Antibody variants against Dictyostelium gacHH

This site on the Rho GTPase-activating protein gacHH of Dictyostelium discoideum mixes charged, polar and nonpolar side chains across helices and loops. An antibody that covers such a surface must fit its shape while compensating for the water that the polar groups lose.

The target sequence is: SNKESLPFRRDVIEKVINHLRENSLDTEGIFRLSGNMESVRGIVKSFAHGEPNLSFEVHNISNALKHYLRSLDPPLIPYEFFLMLLDARKNEDAETIRNIFWKIPSDNRVVLTLLVDLMVKISENSNVNKMNSKNLSIVFGPTILKPRTPTLDRMALMTETQLQCGIIQTFIEDFHYIF

The starting antibody Fv is: VH: EVQLVESGGDLVQPGGSLRLSCAASGFTFSTYYMHWVRQAPGKGLEWVSFISDMSHVNMYADSVKDRFTISRDNAKKSLYLQMTSLRAEDTAVYYCAKEEDSAFDIWGQGTLVTVSS VL: EIVMTQSPATLSVSPGERATLSCRASQSVRSDLHWYQQKPGQAPRRLIYWASTRATGIPARFSGSGSGTEFTLTISSLQSEDFAIYYCQQMYDWPPTFGGGTKVEIK

Co-folded model of the target and the binder:
Amino acid sequence: SNKESLPFRRDVIEKVINHLRENSLDTEGIFRLSGNMESVRGIVKSFAHGEPNLSFEVHNISNALKHYLRSLDPPLIPYEFFLMLLDARKNEDAETIRNIFWKIPSDNRVVLTLLVDLMVKISENSNVNKMNSKNLSIVFGPTILKPRTPTLDRMALMTETQLQCGIIQTFIEDFHYIF
Amino acid sequence: EVQLVESGGDLVQPGGSLRLSCAASGFTFSTYYMHWVRQAPGKGLEWVSFISDMSHVNMYADSVKDRFTISRDNAKKSLYLQMTSLRAEDTAVYYCAKEEDSAFDIWGQGTLVTVSS
Amino acid sequence: EIVMTQSPATLSVSPGERATLSCRASQSVRSDLHWYQQKPGQAPRRLIYWASTRATGIPARFSGSGSGTEFTLTISSLQSEDFAIYYCQQMYDWPPTFGGGTKVEIK
């Protein structure tokens, strides 16, 4: 169900990611810890209208980005790439993952590159911010890589979730090879 | 003050089922990642399962992923492990553990699961 | 899966002496390496996290060092309460894994 699906706004996402790059690398639990939900909702609304309001505490901004990305339909990684990426991850095939990445539409690739680069920078400072590649994969796996039709099979869902997280972890750890 | 208390351990036959519970108190349960870790008698520690703060991500050790289900109820400050198709090698003390700073900072006292015919 | 190898399996040490425990990872875990103490009949207790940070309430005689694949726990002057099993654990990659433990016992 796409009850609150939001439009893809590349320019908004770039501004938000750049803001976080400048303001979040030393922030403990960034993307993991909660923000104020009323503030987060307002910020997400500003993203959807194309005029991002970034005059908030950094946890509210990071949570807003997370929520916005989760609300995109189609998602940041378009639906047609979901099964291909999961299969490549299952086979531990980073070369195929790289090949699939370069087939993603260019606007999505630019945003994905900026987002993963931010995650790399955060993970490189994990001694301070406590967010390593594993923690970031938990946040972003199901957020940006989703099936067109969600499964109701519990075992399939568990396998999909593990693979979704694994793909993000591969993006972070093999960033320079894939991007 | 800060406590985790496990319950539900029992003696069961192979192929049986159990549901373990972990009651949390003294901290804001809903903002922390939670784990199950087990220890067979006289053996070392083995990680079993993970659940994220809002239950969006669940992870399992390969040895249990087809048989165990982790869940949480943030309103009740409770963590659960549903175990099915139990085997002798599942015999262990089961601990719930709170993650902080990438480590297990608070552990419960454990609950013993014995799988024996 | 990242294999954590602890050595020695058993370390016999006299009270007041120095104990040095080793933990090796099969691949880099950066600093995402943690140490626990477990006494008989008790749950593990966190001693050191992020390779070298002492947990609240842990005496200064406990120190951790290392990064990447090689890590050390040092107990500088063993007290009677320090005879226990010590485990290292990585949280860098799935699944989290523990070393096999080092039992520190009275010589």
């Amino acid at each position: 169900s796409n009850k609150e699906s939001l439009p893809f706004r590349r320019d908004v996402i770039e501004k938000v990611i750049n803001h976080l790059r400048e303001n979040s690398l030393d922030t403990e639990g960034i993307f993991r810890l909660s923000g104020n939900m009323e503030s987060v909702r307002g910020i997400v609304k500003s993203f959807a209208h194309g005029e991002p309001n970034l005059s908030f505490e950094v946890h509210n901004i990071s949570n807003a980005l997370k929520h916005y990305l989760r609300s995109l339909d189609p998602p940041l990684i378009p639906y047609e790439f979901f099964l291909m990426l999961l299969d490549a991850r299952k086979n531990e095939d980073a070369e195929t993952i790289r090949n699939i990445f370069w087939k993603i539409p260019s606007d999505n690739r630019v945003v994905l590159t900026l987002l993963v680069d931010l995650m790399v920078k955060i993970s490189e400072n994990s001694n301070v911010n406590k967010m390593n590649s594993k923690n970031l994969s938990i946040v972003f796996g199901p957020t940006i890589l989703k099936p067109r039709t969600p499964t109701l099979d519990r075992m399939a869902l568990m396998t999909e979730t593990q693979l979704q997280c694994g793909i993000i972890q591969t993006f972070i750890e093999d960033f320079h090879y894939i991007f | 003050e800060v406590q985790l208390v496990e319950s539900g351990g029992d003696l069961v036959q192979p192929g049986g089922s159990l549901r373990l519970s972990c009651a949390a108190s003294g901290f804001t349960f809903s903002t922390y990642y939670m784990h199950w870790v087990r220890q067979a008698p006289g053996k070392g520690l083995e990680w079993v399962s993970f659940i994220s703060d809002m239950s969006h991500v669940n992870m399992y050790a390969d040895s249990v992923k087809d048989r165990f289900t982790i869940s949480r109820d943030n309103a009740k400050k409770s963590l659960y492990l549903q175990m099915t198709s139990l085997r002798a090698e599942d015999t262990a003390v089961y601990y719930c553990a709170k993650e902080e700073d990438s480590a297990f900072d608070i552990w419960g006292q454990g609950t013993l699961v014995t799988v024996s015919s | 899966e990242i294999v954590m190898t602890q050595s020695p399996a058993t370390l016999s040490v006299s009270p007041g002496e120095r104990a040095t425990l080793s933990c090796r990872a099969s691949q880099s875990v950066r600093s995402d390496l943690h140490w626990y103490q477990q006494k008989p009949g008790q749950a593990p207790r966190r001693l050191i996290y992020w390779a070298s940070t002492r947990a609240t309430g842990i005496p200064a005689r406990f120190s951790g060092s290392g990064s990447g694949t090689e890590f050390t726990l040092t107990i500088s002057s063993l007290q009677s309460e320090d005879f226990a099993i010590y485990y290292c654990q990585q949280m860098y990659d799935w699944p989290p894994t523990f070393g096999g433990g080092t039992k520190v016992e009275i010589k």

All structures here are computed, and every verdict on whether an edit strengthens, weakens or preserves binding comes from calculation rather than measurement. Antibody residues are marked VH or VL and numbered sequentially along each chain. Each round edits the incumbent, the best design so far.

What does VH Glu99→Asn do to the starting design? Predicted affinity falls, and the start remains the incumbent. The edit shortens this CDR-H3 side chain and removes its charge, but neither version can be placed reliably on the target, so contacts cannot explain the decline.

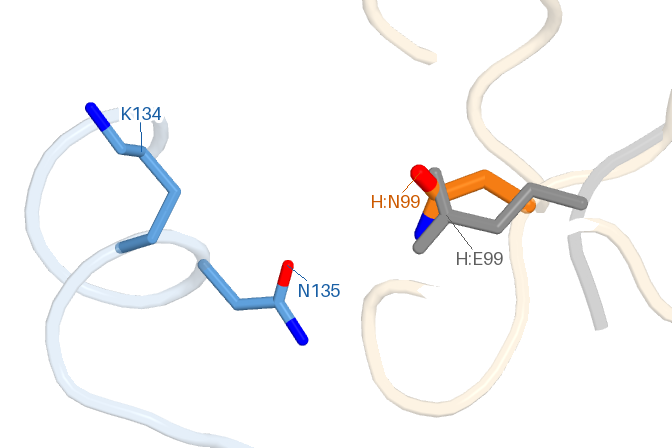
VH Glu99→Asn is shown with the old side chain in gray, the new one in orange, and target Lys134 and Asn135 in blue. Each close-up shows one of several predicted models, with close polar atoms joined by dashes; a bond that most other predictions lack is treated as absent in the text.

How does VH Glu99→Ser compare with the incumbent? Computed binding is about the same, and the edit is not kept. With a small hydroxyl in place of the acid, the binding geometry remains too uncertain to interpret.

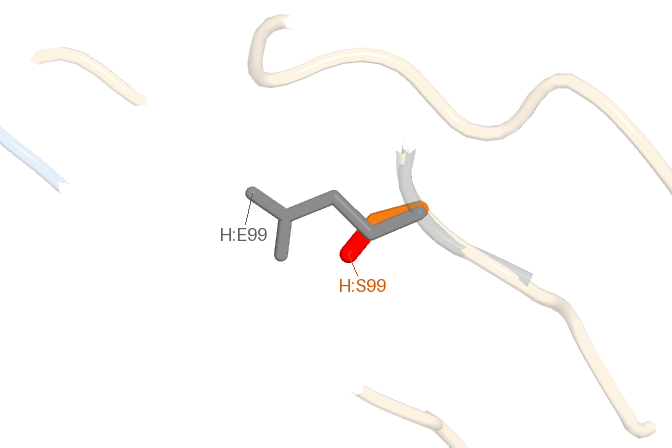
VH Glu99→Ser is shown with the old binder laid onto the new pose and no target residue near enough to draw.

What follows from VL Arg30→Ile, in CDR-L1? The edit is disfavored by the calculation and is dropped. A flexible, positive side chain becomes a branched, nonpolar one, but without a dependable model of either complex the cause stays open.

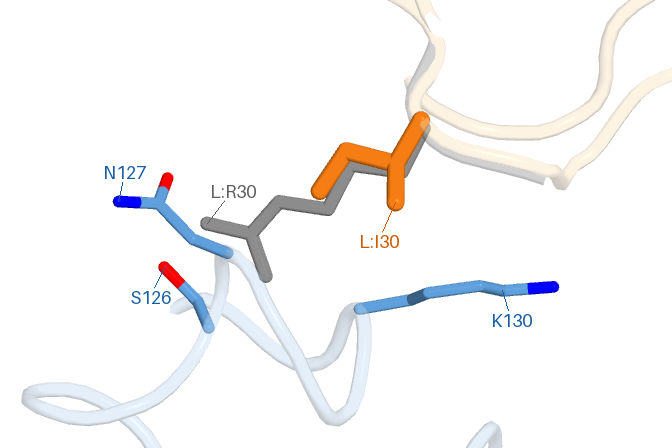
VL Arg30→Ile appears with target Ser126, Asn127 and Lys130, the old binder overlaid on the new pose.

What happens with VH Glu99→Asp? Predicted affinity rises sharply, and this becomes the incumbent. The antibody now has a well-defined placement, with VH Asp99 just grazing target Arg32. Since neither the longer glutamate nor neutral asparagine or serine does as well, the position seems to need both negative charge and short reach. The faint contact alone does not explain so large a gain.

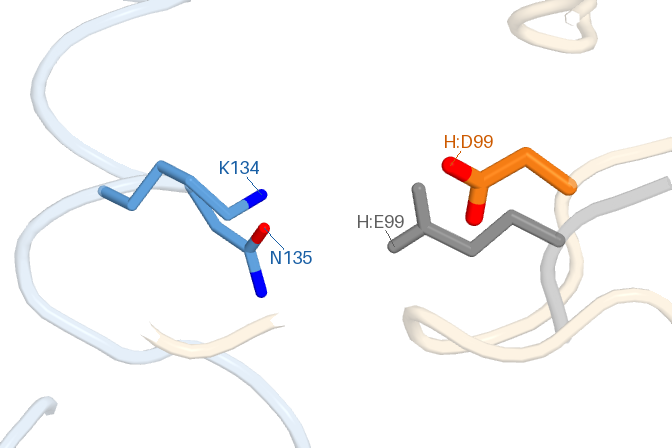
VH Glu99→Asp is shown beside target Lys134 and Asn135.

How does the pair VH Tyr33→Phe/VH Ser102→Glu fare? Computed binding goes down steeply, so the incumbent stays. Beforehand, VH Tyr33 in CDR-H1 rests against target Arg32 and Ile138, and VH Ser102 in CDR-H3 hydrogen-bonds to target Asn135. Afterward, no reliable arrangement emerges. The missing ring hydroxyl, the longer charged side chain or both could be responsible.

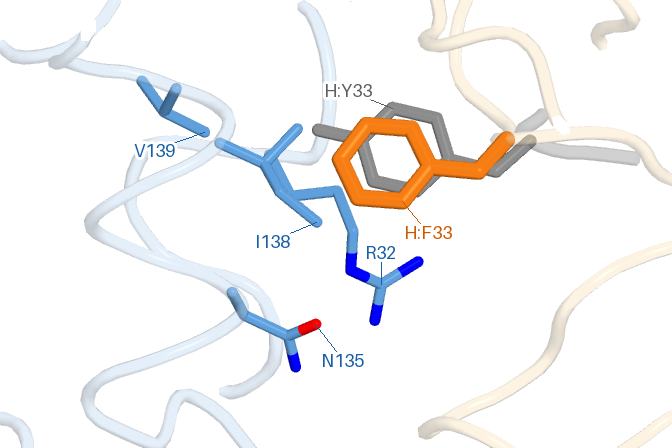
VH Tyr33→Phe is shown among target Arg32, Asn135, Ile138 and Val139.

What comes of VH Ser102→Glu/VL Asp93→Pro? The pair is predicted to be very harmful and is discarded. It replaces the serine that bonds to target Asn135 and a CDR-L3 aspartate that only brushes target Lys134 and Gln169, and the complex again becomes uncertain. Glutamate is the shared suspect in these two rounds, although proline could independently distort its loop.

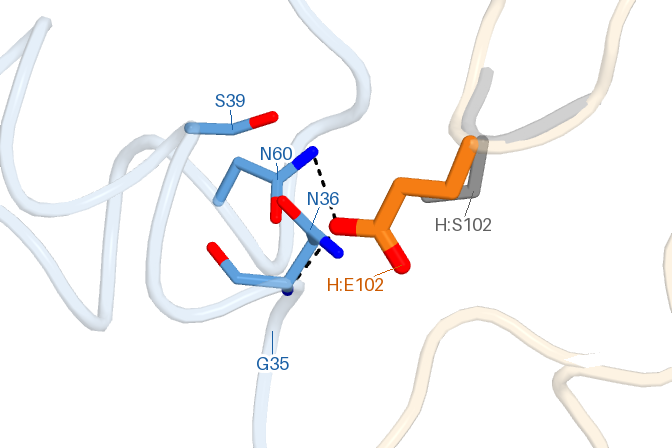
VH Ser102→Glu appears with target Gly35, Asn36, Ser39 and Asn60, the old binder overlaid on the new pose.

Which way does VL Arg30→Tyr/VL Tyr92→Glu move the prediction? Predicted affinity decreases, and neither edit is kept. VL Arg30 hydrogen-bonds to the backbone of target Ser123, whereas tyrosine there finds no lasting partner. In CDR-L3, VL Glu92 bonds to target Asn132, where the former tyrosine only skims Asn132 and Lys134. The salt bridge to target Arg32 also passes from VH Asp101 to VH Asp99. Losing the backbone bond may outweigh the gains, but the edits are not tested separately.

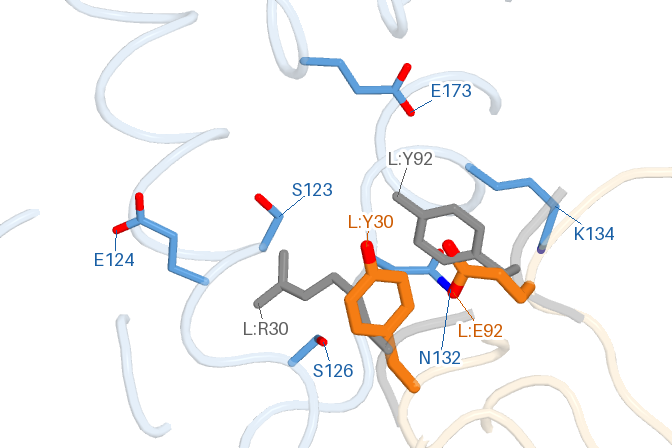
VL Arg30→Tyr/VL Tyr92→Glu is shown with target Ser123, Glu124, Ser126, Asn132, Lys134 and Glu173.

What is the effect of VH Tyr33→Trp/VH Ser102→Asp? Computed binding goes up, and both edits join the incumbent. VH Trp33 keeps the contacts with target Arg32 and Ile138 and extends to Asn135. VH Asp102 preserves the hydrogen bond to target Asn135 while adding salt bridges to Arg32 and Lys134. Meanwhile, VH Asp99 takes over the bridge to target Arg32 from VH Asp101 and gains a backbone hydrogen bond to it. A broader ring and a compact acid between two positive groups plausibly both help, though their shares are unknown.

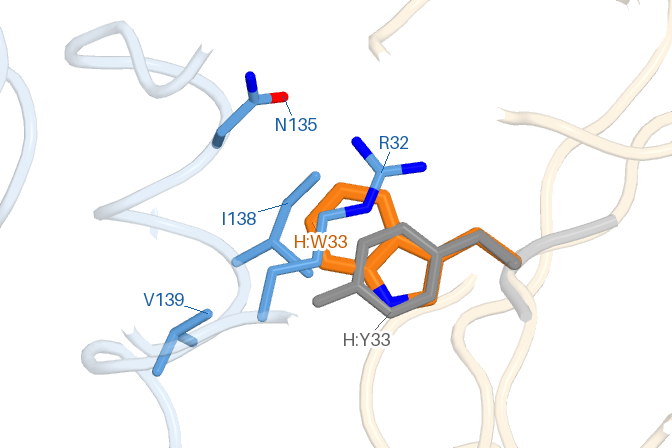
VH Tyr33→Trp is shown with target Arg32, Asn135, Ile138 and Val139.

How does the design respond to VL Trp50→Asn/VL Trp94→Tyr? Predicted affinity falls a long way, leaving the incumbent in place. VL Trp50 in CDR-L2 lies across target Ser126, Asn127 and Lys130, while asparagine scarcely reaches Lys130. In CDR-L3, VL Tyr94 retains the tryptophan's contacts with target Lys134 and Ile138. CDR-H2 also shifts, losing contacts with target Pro142, Gln162 and Cys165 and gaining others with Ser34 and Arg70. The lost aromatic surface at VL 50 is the likelier cause, but it is not isolated.

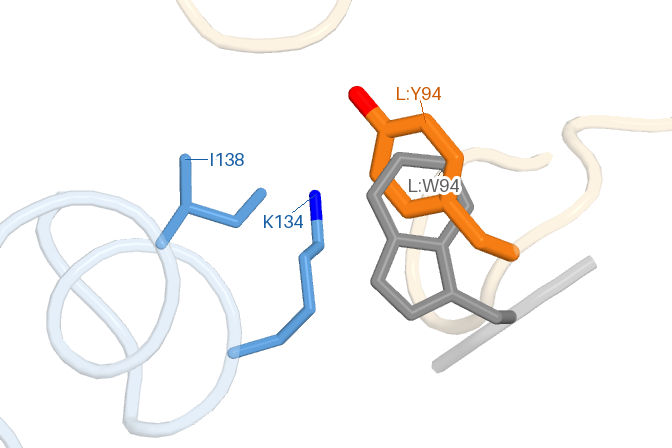
VL Trp94→Tyr is shown next to target Lys134 and Ile138.

What about VH Asp101→His/VL Tyr92→Ser? The pair is predicted to be harmless but no improvement, so it is not carried forward. Histidine still lies against target Glu28 and Lys130, without the aspartate's like-charge approach to Glu28. Serine, like tyrosine, makes only glancing contact with target Asn132 and Lys134. Any relief of repulsion may be offset by losses elsewhere, including the backbone bond between VH Asp99 and target Arg32.

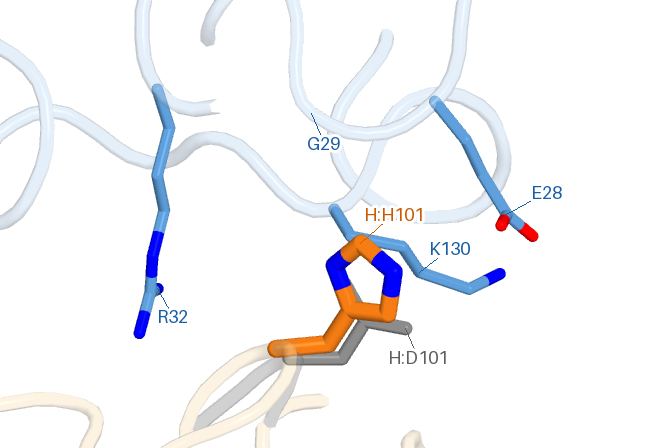
VH Asp101→His is shown with target Glu28, Gly29, Arg32 and Lys130.

Where does VH Phe50→Ile/VH Asp102→Glu/VL Met91→Leu rank? It is strongly disfavored by the calculation and is set aside. In the incumbent, VH Phe50 touches target Ile138, VH Asp102 bridges target Arg32 and Lys134, and VL Met91 makes a backbone hydrogen bond with that lysine. The variant has no trustworthy placement. Glutamate at VH 102 again accompanies a large loss, suggesting that its extra methylene fits poorly, although it never appears alone.

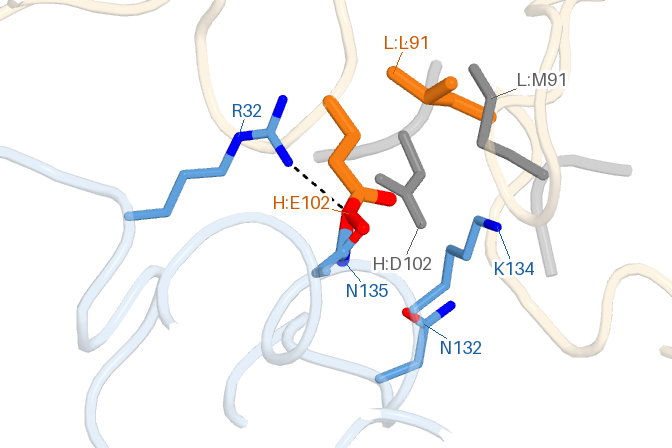
VH Asp102→Glu/VL Met91→Leu is shown with target Arg32, Asn132, Lys134 and Asn135.

What results from VH Met54→Asp/VH His56→Met/VL Met91→Tyr? Predicted affinity increases slightly, making this the incumbent. In CDR-H2, VH Asp54 forms a salt bridge with target Arg70 where methionine has no consistent partner, and VH Met56 rests on target Pro142 as histidine does. In CDR-L3, VL Tyr91 keeps the backbone bond with target Lys134 and adds packing against it. Either added contact could account for the small gain.

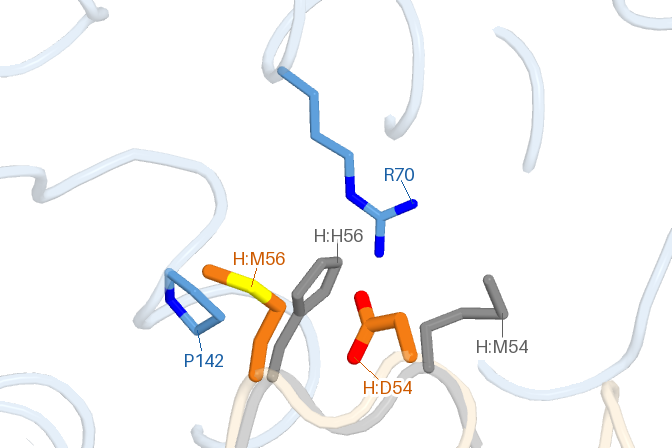
VH Met54→Asp/VH His56→Met is shown with target Arg70 and Pro142.

How is VH Trp33→Tyr/VL Asp32→Gln judged? Computed binding goes down by a wide margin, and the incumbent stands. VH Trp33, which by now covers target Arg32, Asn135, Ile138 and Val139, gives way to a ring that reaches only Arg32 and Ile138. VH Asp99 loses its bonds to target Arg32 as VH Asp101 resumes that salt bridge. VL Gln32 in CDR-L1 keeps the hydrogen bond to target Asn132 and adds packing, so the smaller ring looks more responsible, though the lost charge may also matter.

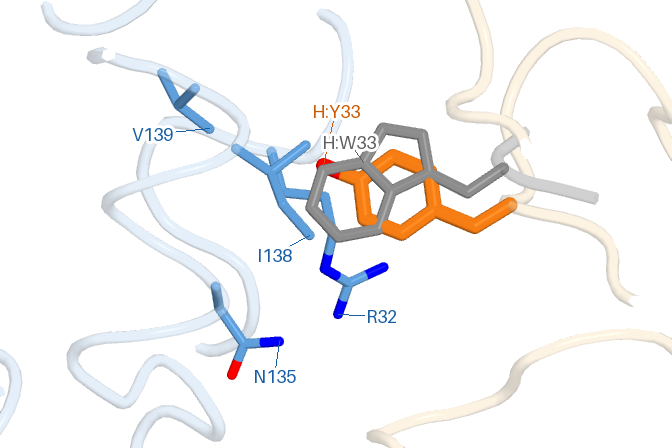
VH Trp33→Tyr is shown against target Arg32, Asn135, Ile138 and Val139.

What does VH Met56→Leu/VL Tyr91→Glu do? Predicted affinity holds roughly steady, and the edits are not adopted. Leucine takes over the contact with target Pro142. VL Glu91 stays against target Lys134 and trades the backbone bond for a salt bridge, but VH Asp102 loses its own bridge to that lysine. The charge pairing seems merely to change hands.

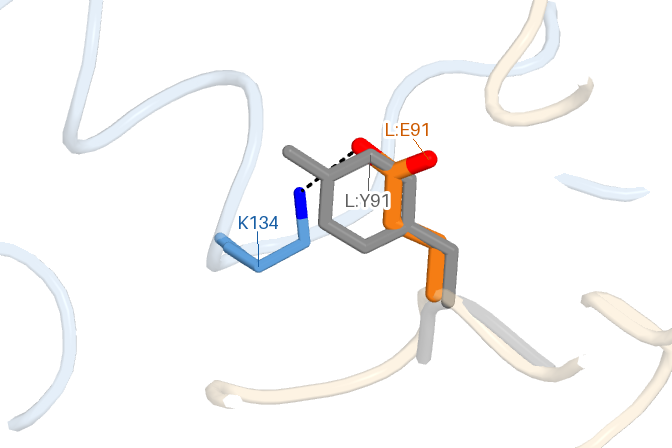
VL Tyr91→Glu is shown with target Lys134.

The best design overall carries VH Tyr33→Trp/VH Met54→Asp/VH His56→Met/VH Glu99→Asp/VH Ser102→Asp/VL Met91→Tyr, and its predicted affinity is far above that of the start.

Its sequence is: VH: EVQLVESGGDLVQPGGSLRLSCAASGFTFSTYWMHWVRQAPGKGLEWVSFISDDSMVNMYADSVKDRFTISRDNAKKSLYLQMTSLRAEDTAVYYCAKDEDDAFDIWGQGTLVTVSS VL: EIVMTQSPATLSVSPGERATLSCRASQSVRSDLHWYQQKPGQAPRRLIYWASTRATGIPARFSGSGSGTEFTLTISSLQSEDFAIYYCQQYYDWPPTFGGGTKVEIK

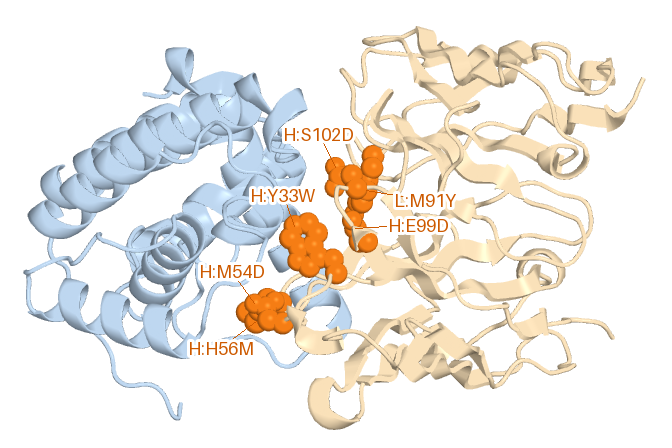
The whole final complex is shown with the target in pale blue, the binder in pale orange, and side chains that differ from the start as orange spheres.

Against this target, the predictions favor short acids facing its basic residues: aspartate at VH 99 for Arg32, at VH 102 for Arg32 and Lys134, and more tentatively at VH 54 for Arg70. Only the first is supported by a single edit. They also favor broad aromatic side chains, with VH Trp33 over target Arg32, Asn135, Ile138 and Val139, and VL Trp50 over target Ser126, Asn127 and Lys130. VH Phe50 and VL Trp94 add to the cover around target Ile138, while VH 56, VH 101, VL 91 and VL 92 appear to tolerate some variety.

The predictions disfavor replacing VL Arg30 with isoleucine or tyrosine, and placing glutamate, asparagine or serine at VH 99. On the evidence of combined edits, they also argue against glutamate at VH 102 and against smaller side chains in place of the tryptophans at VH 33 and VL 50.